# Side-chain swaps in a nanobody directed at CutA

The target is the divalent-cation tolerance protein CutA from Alphaproteobacteria, and the binder is a 126-residue nanobody. All structures and effects on binding described here are computed predictions, not laboratory measurements.

Target sequence: MTEALRLLYVTTADAEEARSIGRAAVEAGLAACANVLPAMTSIYRWQGAVEEAGEAVLILKTRAALVAAATDLIRERHSYDLPCVVALPIVGGNRGFLDWIVAETGPRDAR

Starting binder: QVQLVESGGGPVEAGGSLRLSCAASGRTFDKYSFAWFRQAPGKEREFLSVLNRSGKIISIADSVKGRFTMSRDPAKITVYLQMNGLKPEDTAVYYCAAAGLAAIRPMRKESDYDDWGQGTQVTVSS

Predicted structure:
């Protein structure tokens, strides 16, 4: 069986926000794990000029079927009006780890 | 475009508190992110804090974290900066700023903002 899996790539204002959102997603069963990269530099065009800002990165590992629900959770908690939340396909890798992502996501046991 | 008018500045003793107000005109209050900056004599403007268009705090400067809090009152079309534990180093002109685009970044730079108030002076005596 090959469950479709995704990384969710999320940028946040700082590491504290990334940790808060990541924890919520894991606790809700919407991600198997969250990785927080505490610092990165965004380079972007803003009002005609190229500018930079310091941000943090949150990466979630989950099933494709849970991306919509995870995106909703992220949007509700995120401090930005229009947060970066994008899904990337996991096209292969360590089978045991991929199976673990499936095992640790989805509906929780009934009570 | 939004017009911004700051008030509430003045002299205060070290350890004291002030609440700055920024009255916004233009009836599209919920379409703007709002920030406070300050500028001490001879220094560049320093970012302090920003609220997104829904009133959530996006970012706050480490120098004032735990002491300053931004908030807003949509009914009065006003943004606030509550300043506690004031120090002589907080002496500056405080500016309110607004941006009409959706906040997709931390919004910490002067160039992120289109509209600025004239500023209100805060002087903290030792």
């Amino acid at each position: 069986m090959t469950e479709a899996l995704r990384l969710l790539y999320v940028t946040t204002a700082d590491a504290e926000e990334a940790r808060s959102i990541g924890r919520a997603a894991v606790e809700a069963g919407l991600a198997a794990c969250a990785n927080v990269l505490p610092a990165m530099t965004s380079i972007y065009r803003w009002q005609g000029a190229v500018e930079e800002a310091g941000e943090a990165v949150l990466i979630l590992k989950t099933r494709a079927a849970l991306v919509a629900a995870a995106t909703d959770l992220i949007r509700e908690r995120h401090s930005y009006d229009l947060p970066c939340v994008v899904a990337l396909p996991i096209v292969g890798g360590n089978r045991g780890f991929l199976d673990w992502i499936v095992a640790e996501t989805g509906p929780r046991d009934a009570r | 475009q939004v017009q911004l008018v700051e008030s509430g500045g003045g002299p205060v003793e070290a350890g004291g508190s002030l609440r700055l107000s920024c009255a916004a005109s233009g009836r599209t209050f919920d379409k703007y992110s709002f920030a406070w900056f300050r500028q001490a004599p001879g220094k560049e403007r320093e970012f302090l804090s920003v609220l997104n268009r829904s009133g959530k705090i996006i970012s706050i400067a480490d120098s004032v974290k735990g002491r300053f809090t931004m908030s807003r009152d949509p009914a009065k079309i006003t943004v606030y900066l509550q300043m506690n534990g004031l120090k002589p180093e907080d002496t500056a002109v405080y500016y309110c700023a607004a941006a009409g685009l959706a906040a997709i970044r931390p919004m910490r730079k002067e160039s992120d903002y289109d509209d600025w108030g004239q500023g209100t002076q805060v002087t903290v005596s030792s």

Numbering runs sequentially along each chain, with no antibody scheme. The binder's CDR2 lies against the target's E76–D81 stretch. Its CDR3 covers target Y44, W46 and the E51–E55 strand, while the backbone of binder A103 hydrogen-bonds to that of target D81 and L82. In the framework, binder K65 forms a salt bridge with target E16.

Every swap is in the binder, and each mutant is compared with the parent, the best design so far.

## S33→R

With S33→R, binding is expected to decrease. The CDR1 serine only grazes target D81. Arginine might seem a natural partner for that aspartate, but the mutant has no reliable placement, so contacts cannot explain the loss. The parent stays.

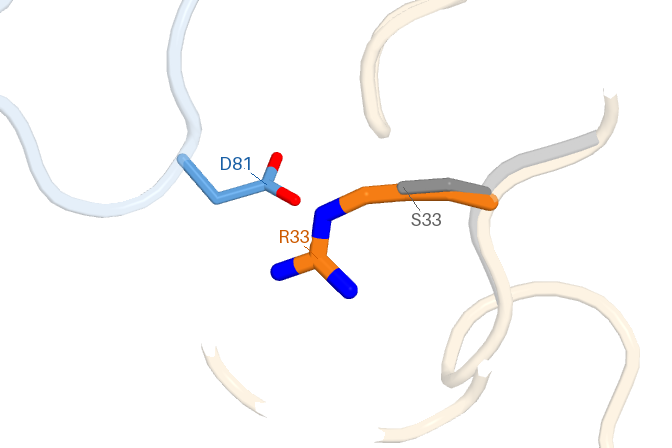
S33→R near target D81, overlaid on the parent's pose, with the old side chain gray, the new one orange and target residues blue. The close-ups each come from a single predicted structure, whose polar contacts are dashed; only those that persist from model to model count as bonds in the text.

## D112→N

D112→N produces tighter predicted binding. The CDR3 aspartate sits close to target E51, acid against acid. Asparagine keeps the size, drops the charge and hydrogen-bonds to E51, probably turning repulsion into attraction. This mutant becomes the parent.

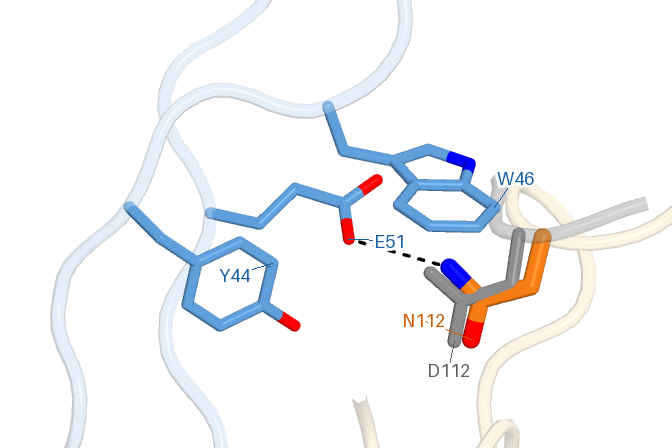
D112→N with target Y44, W46 and E51.

## S33→Y/L101→N/A103→N

S33→Y/L101→N/A103→N seems to hurt predicted binding badly, and is dropped. In the parent, binder L101 rests on target W46 and Q47, and binder A103 fits against target D81. Losing a greasy contact or crowding the backbone pairing could matter, but no dependable complex emerges to tell us.

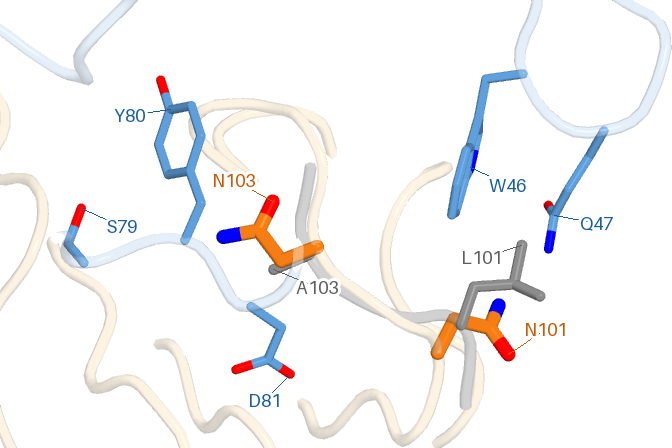
A103→N and L101→N with target W46, Q47 and S79–D81.

## K56→S/N112→V

Per the model, K56→S/N112→V probably lowers affinity sharply. Serine lacks the reach of binder K56, which hydrogen-bonds to the backbone of target E76 and H78, and valine's side chain cannot hydrogen-bond to target E51. The mutant's position is uncertain, and the parent stands.

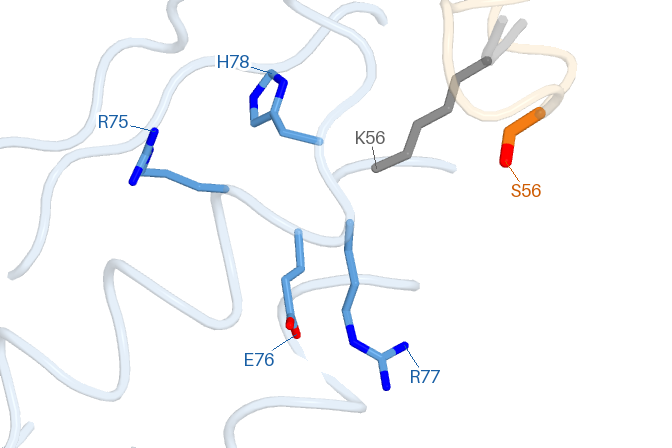
K56→S with target R75–H78.

## I104→V/S111→D

If I104→V/S111→D is introduced, the target is expected to find the binder a much looser partner. Valine shortens the side chain touching target L82, and aspartate puts an acid where serine hydrogen-bonds to target E51. Either could hurt, though the mutant cannot be placed with confidence. Neither is kept.

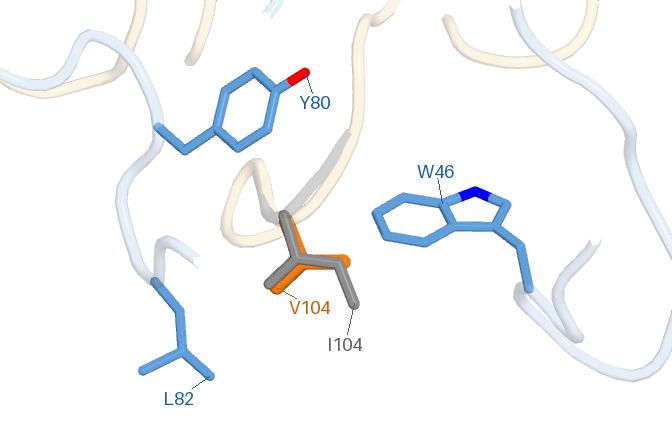
I104→V with target W46, Y80 and L82.

## S33→P/N52→M/S111→R

Under S33→P/N52→M/S111→R, predicted binding is worse, and the parent stays. Binder R111 gains a salt bridge with target E51. However, binder M52 trades a hydrogen bond to the target S79 backbone for packing on S79 and Y80, and binder P33 makes no lasting contact. Binder R53 also loses its backbone bond to target D81. One attractive new contact does not guarantee a net gain.

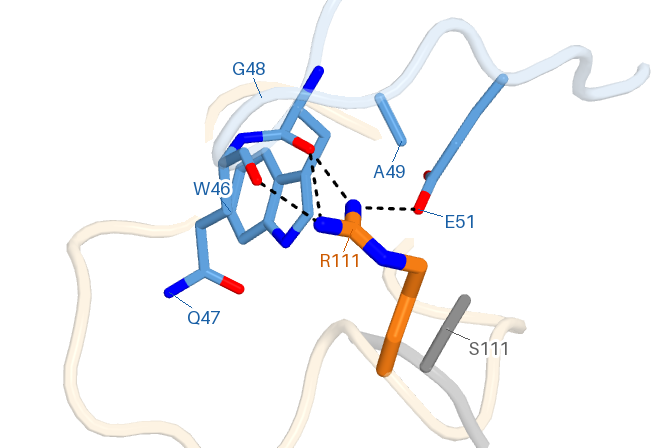
S111→R with target W46, Q47 and E51.

## S33→G/R53→P

With S33→G/R53→P, binding is expected to fall steeply. Binder R53 lies against target D81 and bonds to it through the backbone. Proline has no backbone NH to donate, and glycine may loosen CDR1, but there is no trustworthy pose to check either idea. Both are discarded.

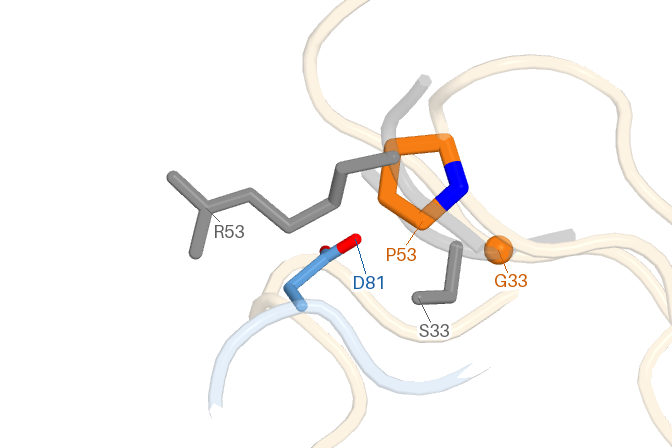
R53→P and S33→G with target D81.

## A103→L/D114→S

A103→L/D114→S produces far weaker predicted binding and no convincing complex. Leucine may be too bulky where binder A103 meets target D81, while serine may fall short of the hydrogen bond from binder D114 to target Q47. The parent is retained.

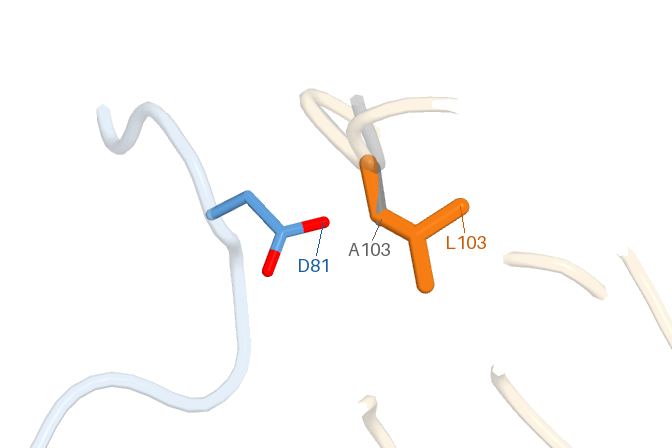
A103→L with target D81.

## K56→T/R108→T

K56→T/R108→T seems very damaging to predicted binding, and is rejected. Both long, basic residues reach target backbone: binder K56 at E76 and H78, binder R108 at A13 and G54. Threonine is probably too short for either job, although the mutant's placement is unresolved.

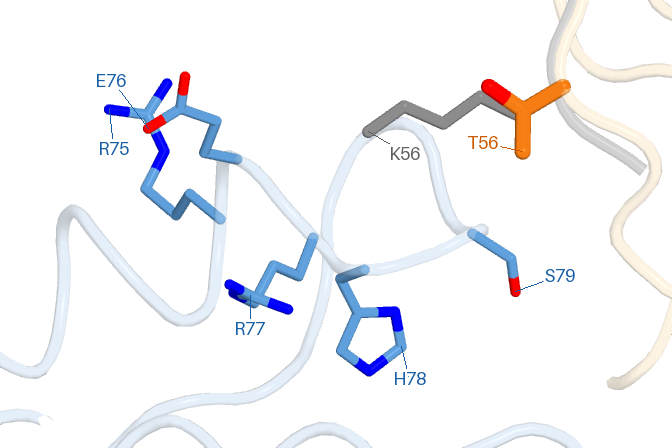
K56→T, overlaid on the parent's pose, with target R75–S79.

## N52→D

Per the model, N52→D probably lowers affinity greatly, leaving no credible pose. Binder N52 hydrogen-bonds to the target S79 backbone, close to D81. Aspartate removes the side-chain donor and brings negative charge near an acid, a likely cause. The asparagine stays.

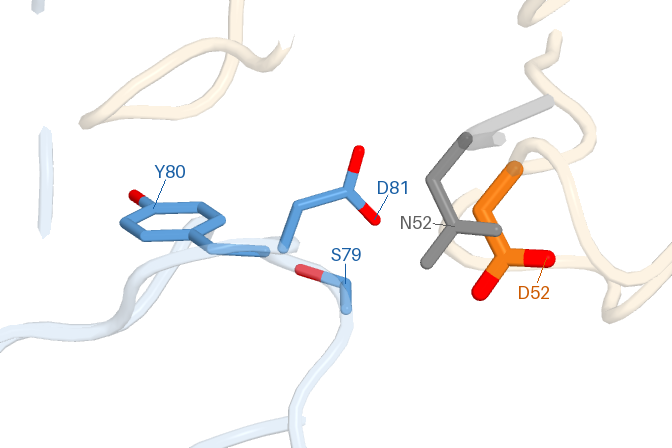
N52→D with target S79, Y80 and D81.

## S33→D

With S33→D, the binder is predicted to be a far looser partner. An acid beside target D81 could be repelled, but arginine also loses here, so charge alone is an incomplete explanation. No reliable complex clarifies matters, and serine remains.

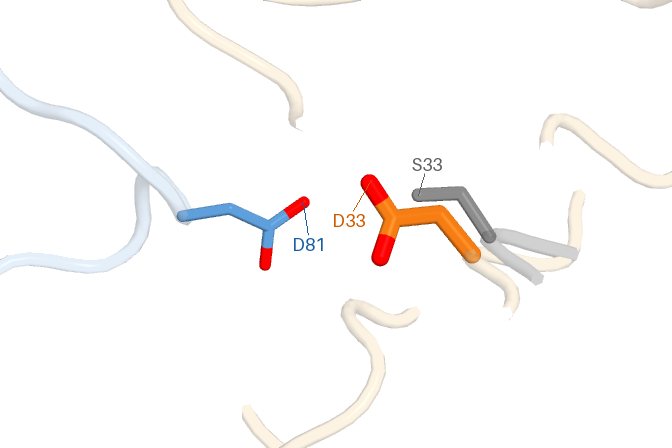
S33→D with target D81.

## R105→G

Under R105→G, predicted binding is better. Arginine packs against target Y44, whereas glycine only brushes Y44, E55 and Y80. Binder I104 now takes up the Y44 contact, although binder P106 leaves target Y80 and binder S111 loses its bond to target E51. Glycine may let CDR3 settle more comfortably. This is the new parent.

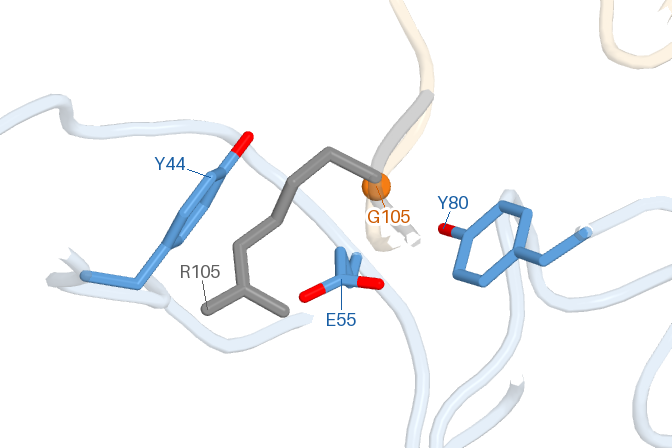
R105→G with target Y44, E55 and Y80.

## K56→E/N112→E

With K56→E/N112→E, binding is expected to decrease. Binder E56 loses lysine's bonds to the target E76 and H78 backbone. Binder E112 gives up target E51 and bonds to Y44 and W46 instead, while binder I104 slips off Y44. Added negative charge plausibly suits this acidic surface poorly, and the parent stays.

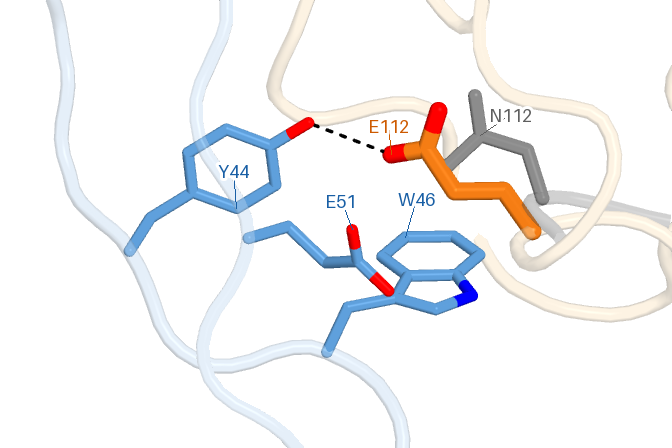
N112→E with target Y44, W46 and E51.

## S33→N/N52→S/I58→L

S33→N/N52→S/I58→L produces weaker predicted binding. Binder N33 and L58 keep their predecessors' contacts, the former skimming target D81 and the latter lying on S79 and Y80. Binder S52 loses the hydrogen bond to target S79, and binder R53 its backbone bond to target D81. Those losses may contribute, and the mutant is set aside.

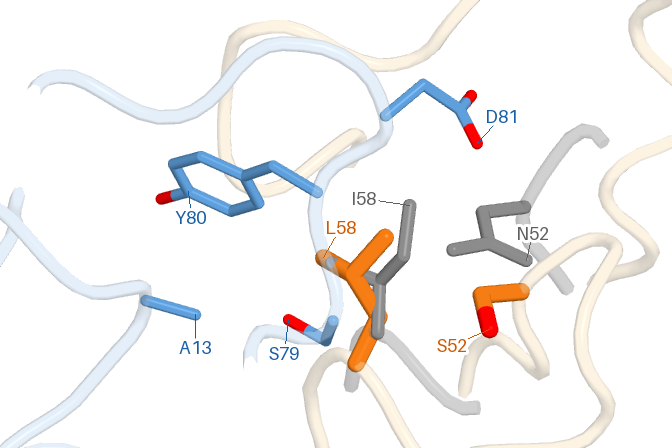
I58→L and N52→S with target A13 and S79–D81.

## S33→E/K109→A/N112→S

S33→E/K109→A/N112→S seems to hurt predicted binding severely. It puts an acid near target D81, removes a lysine that touches target E51 and bonds to the E52 backbone, and shortens another E51 partner. With no dependable pose, the causes remain open. The parent is unchanged.

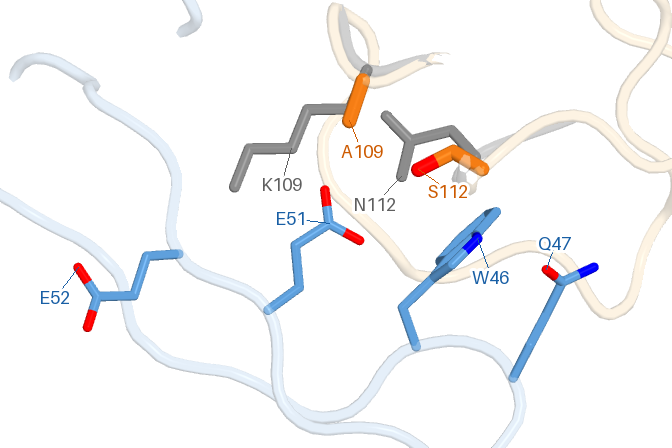
K109→A and N112→S, overlaid on the parent's pose, with target W46, Q47, E51 and E52.

## N52→G/L101→M

Per the model, N52→G/L101→M probably boosts affinity. Glycine gives up the hydrogen bond to target S79, so that bond is evidently dispensable. Methionine covers target W46 and Q47 as leucine does, perhaps fitting more flexibly. The contacts do not explain the gain, and both swaps pass into the new parent.

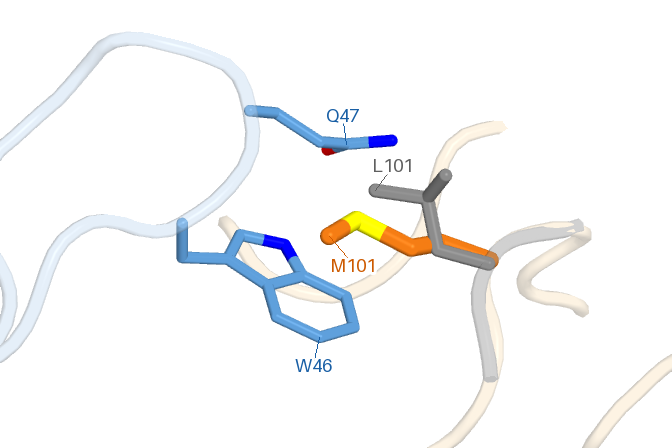
L101→M with target W46 and Q47.

## S54→R/A99→N/A103→S

If S54→R/A99→N/A103→S is introduced, the target is expected to find the binder a tighter partner. Where serine only skims target D81, binder R54 bonds to the backbone of target R75, E76 and H78. These helix-end carbonyls should suit a positive donor.

Binder N99, replacing an alanine with no steady contact, touches target W46 and bonds to Q47. Binder S103 keeps the backbone pairing and adds hydrogen bonds to target D81, with which binder R53 now forms a salt bridge. No swap can claim the gain alone, and all three carry forward.

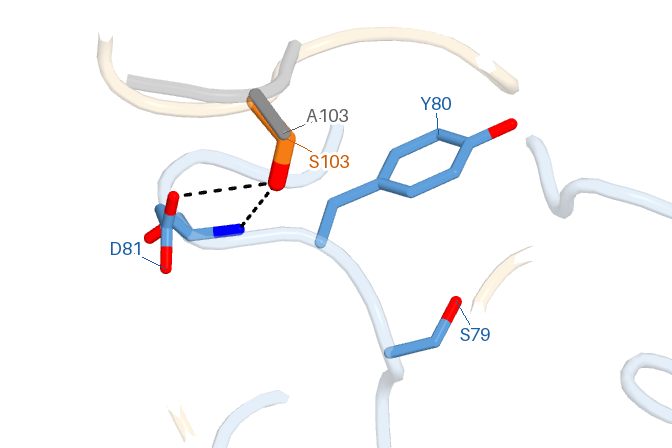
A103→S with target S79, Y80 and D81.

## R54→E/N99→L/N112→T

Under R54→E/N99→L/N112→T, predicted binding is far worse. Binder E54 has no steady target contact. Binder L99 and T112 still touch target W46 but lose the hydrogen bonds to Q47 and E51, respectively. Binder K56 and I58 also shed contacts, suggesting that CDR2 loosens. The parent stands.

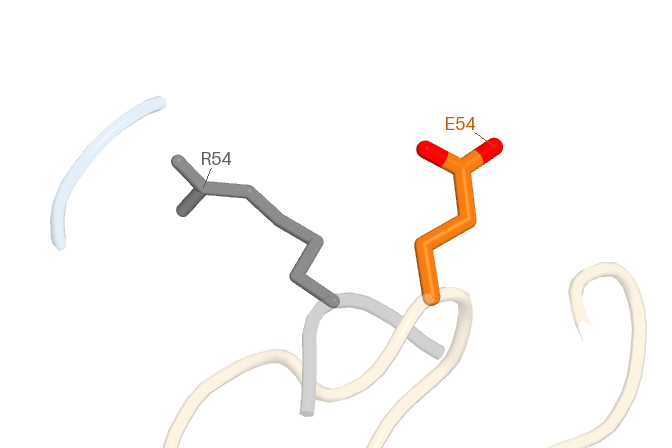
R54→E, with the parent overlaid on the new pose and no target residue near enough to draw.

## The resulting design

The best design carries N52→G/S54→R/A99→N/L101→M/A103→S/R105→G/D112→N. Its predicted binding is far better than that of the start, and its interface is modelled with confidence.

Final binder: QVQLVESGGGPVEAGGSLRLSCAASGRTFDKYSFAWFRQAPGKEREFLSVLGRRGKIISIADSVKGRFTMSRDPAKITVYLQMNGLKPEDTAVYYCAANGMASIGPMRKESNYDDWGQGTQVTVSS

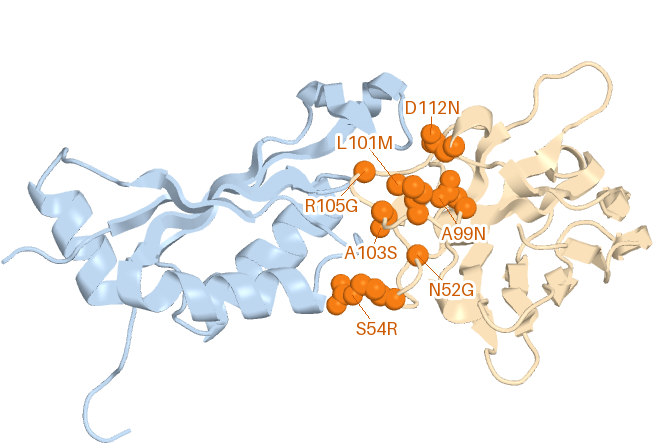
The final complex, with the target pale blue, the binder pale orange and the changed side chains as orange spheres.

## What CutA wants from a binder

The predictions favor hydrogen-bond donors and well-placed positive charge against this acidic surface. Binder R53 pairs with target D81 and binder K109 with target E51, while binder R54 and R108 reach target backbone. Neutral amides suit binder positions 99 and 112, facing target Q47 and E51. A small residue at binder 103 preserves the backbone pairing with target D81 and L82.

Nonpolar side chains supply the packing: binder M101, I104 and M107 around target W46, and binder I58 on target Y80. Glycine is favored at binder 105 and accommodated at 52.

The predictions argue against acids near target D81 or E51, and against replacing binder S33. Bulk at binder 103 and replacement of the long basic residues at 54, 56, 108 and 109 also look risky, though that evidence comes only from combined swaps.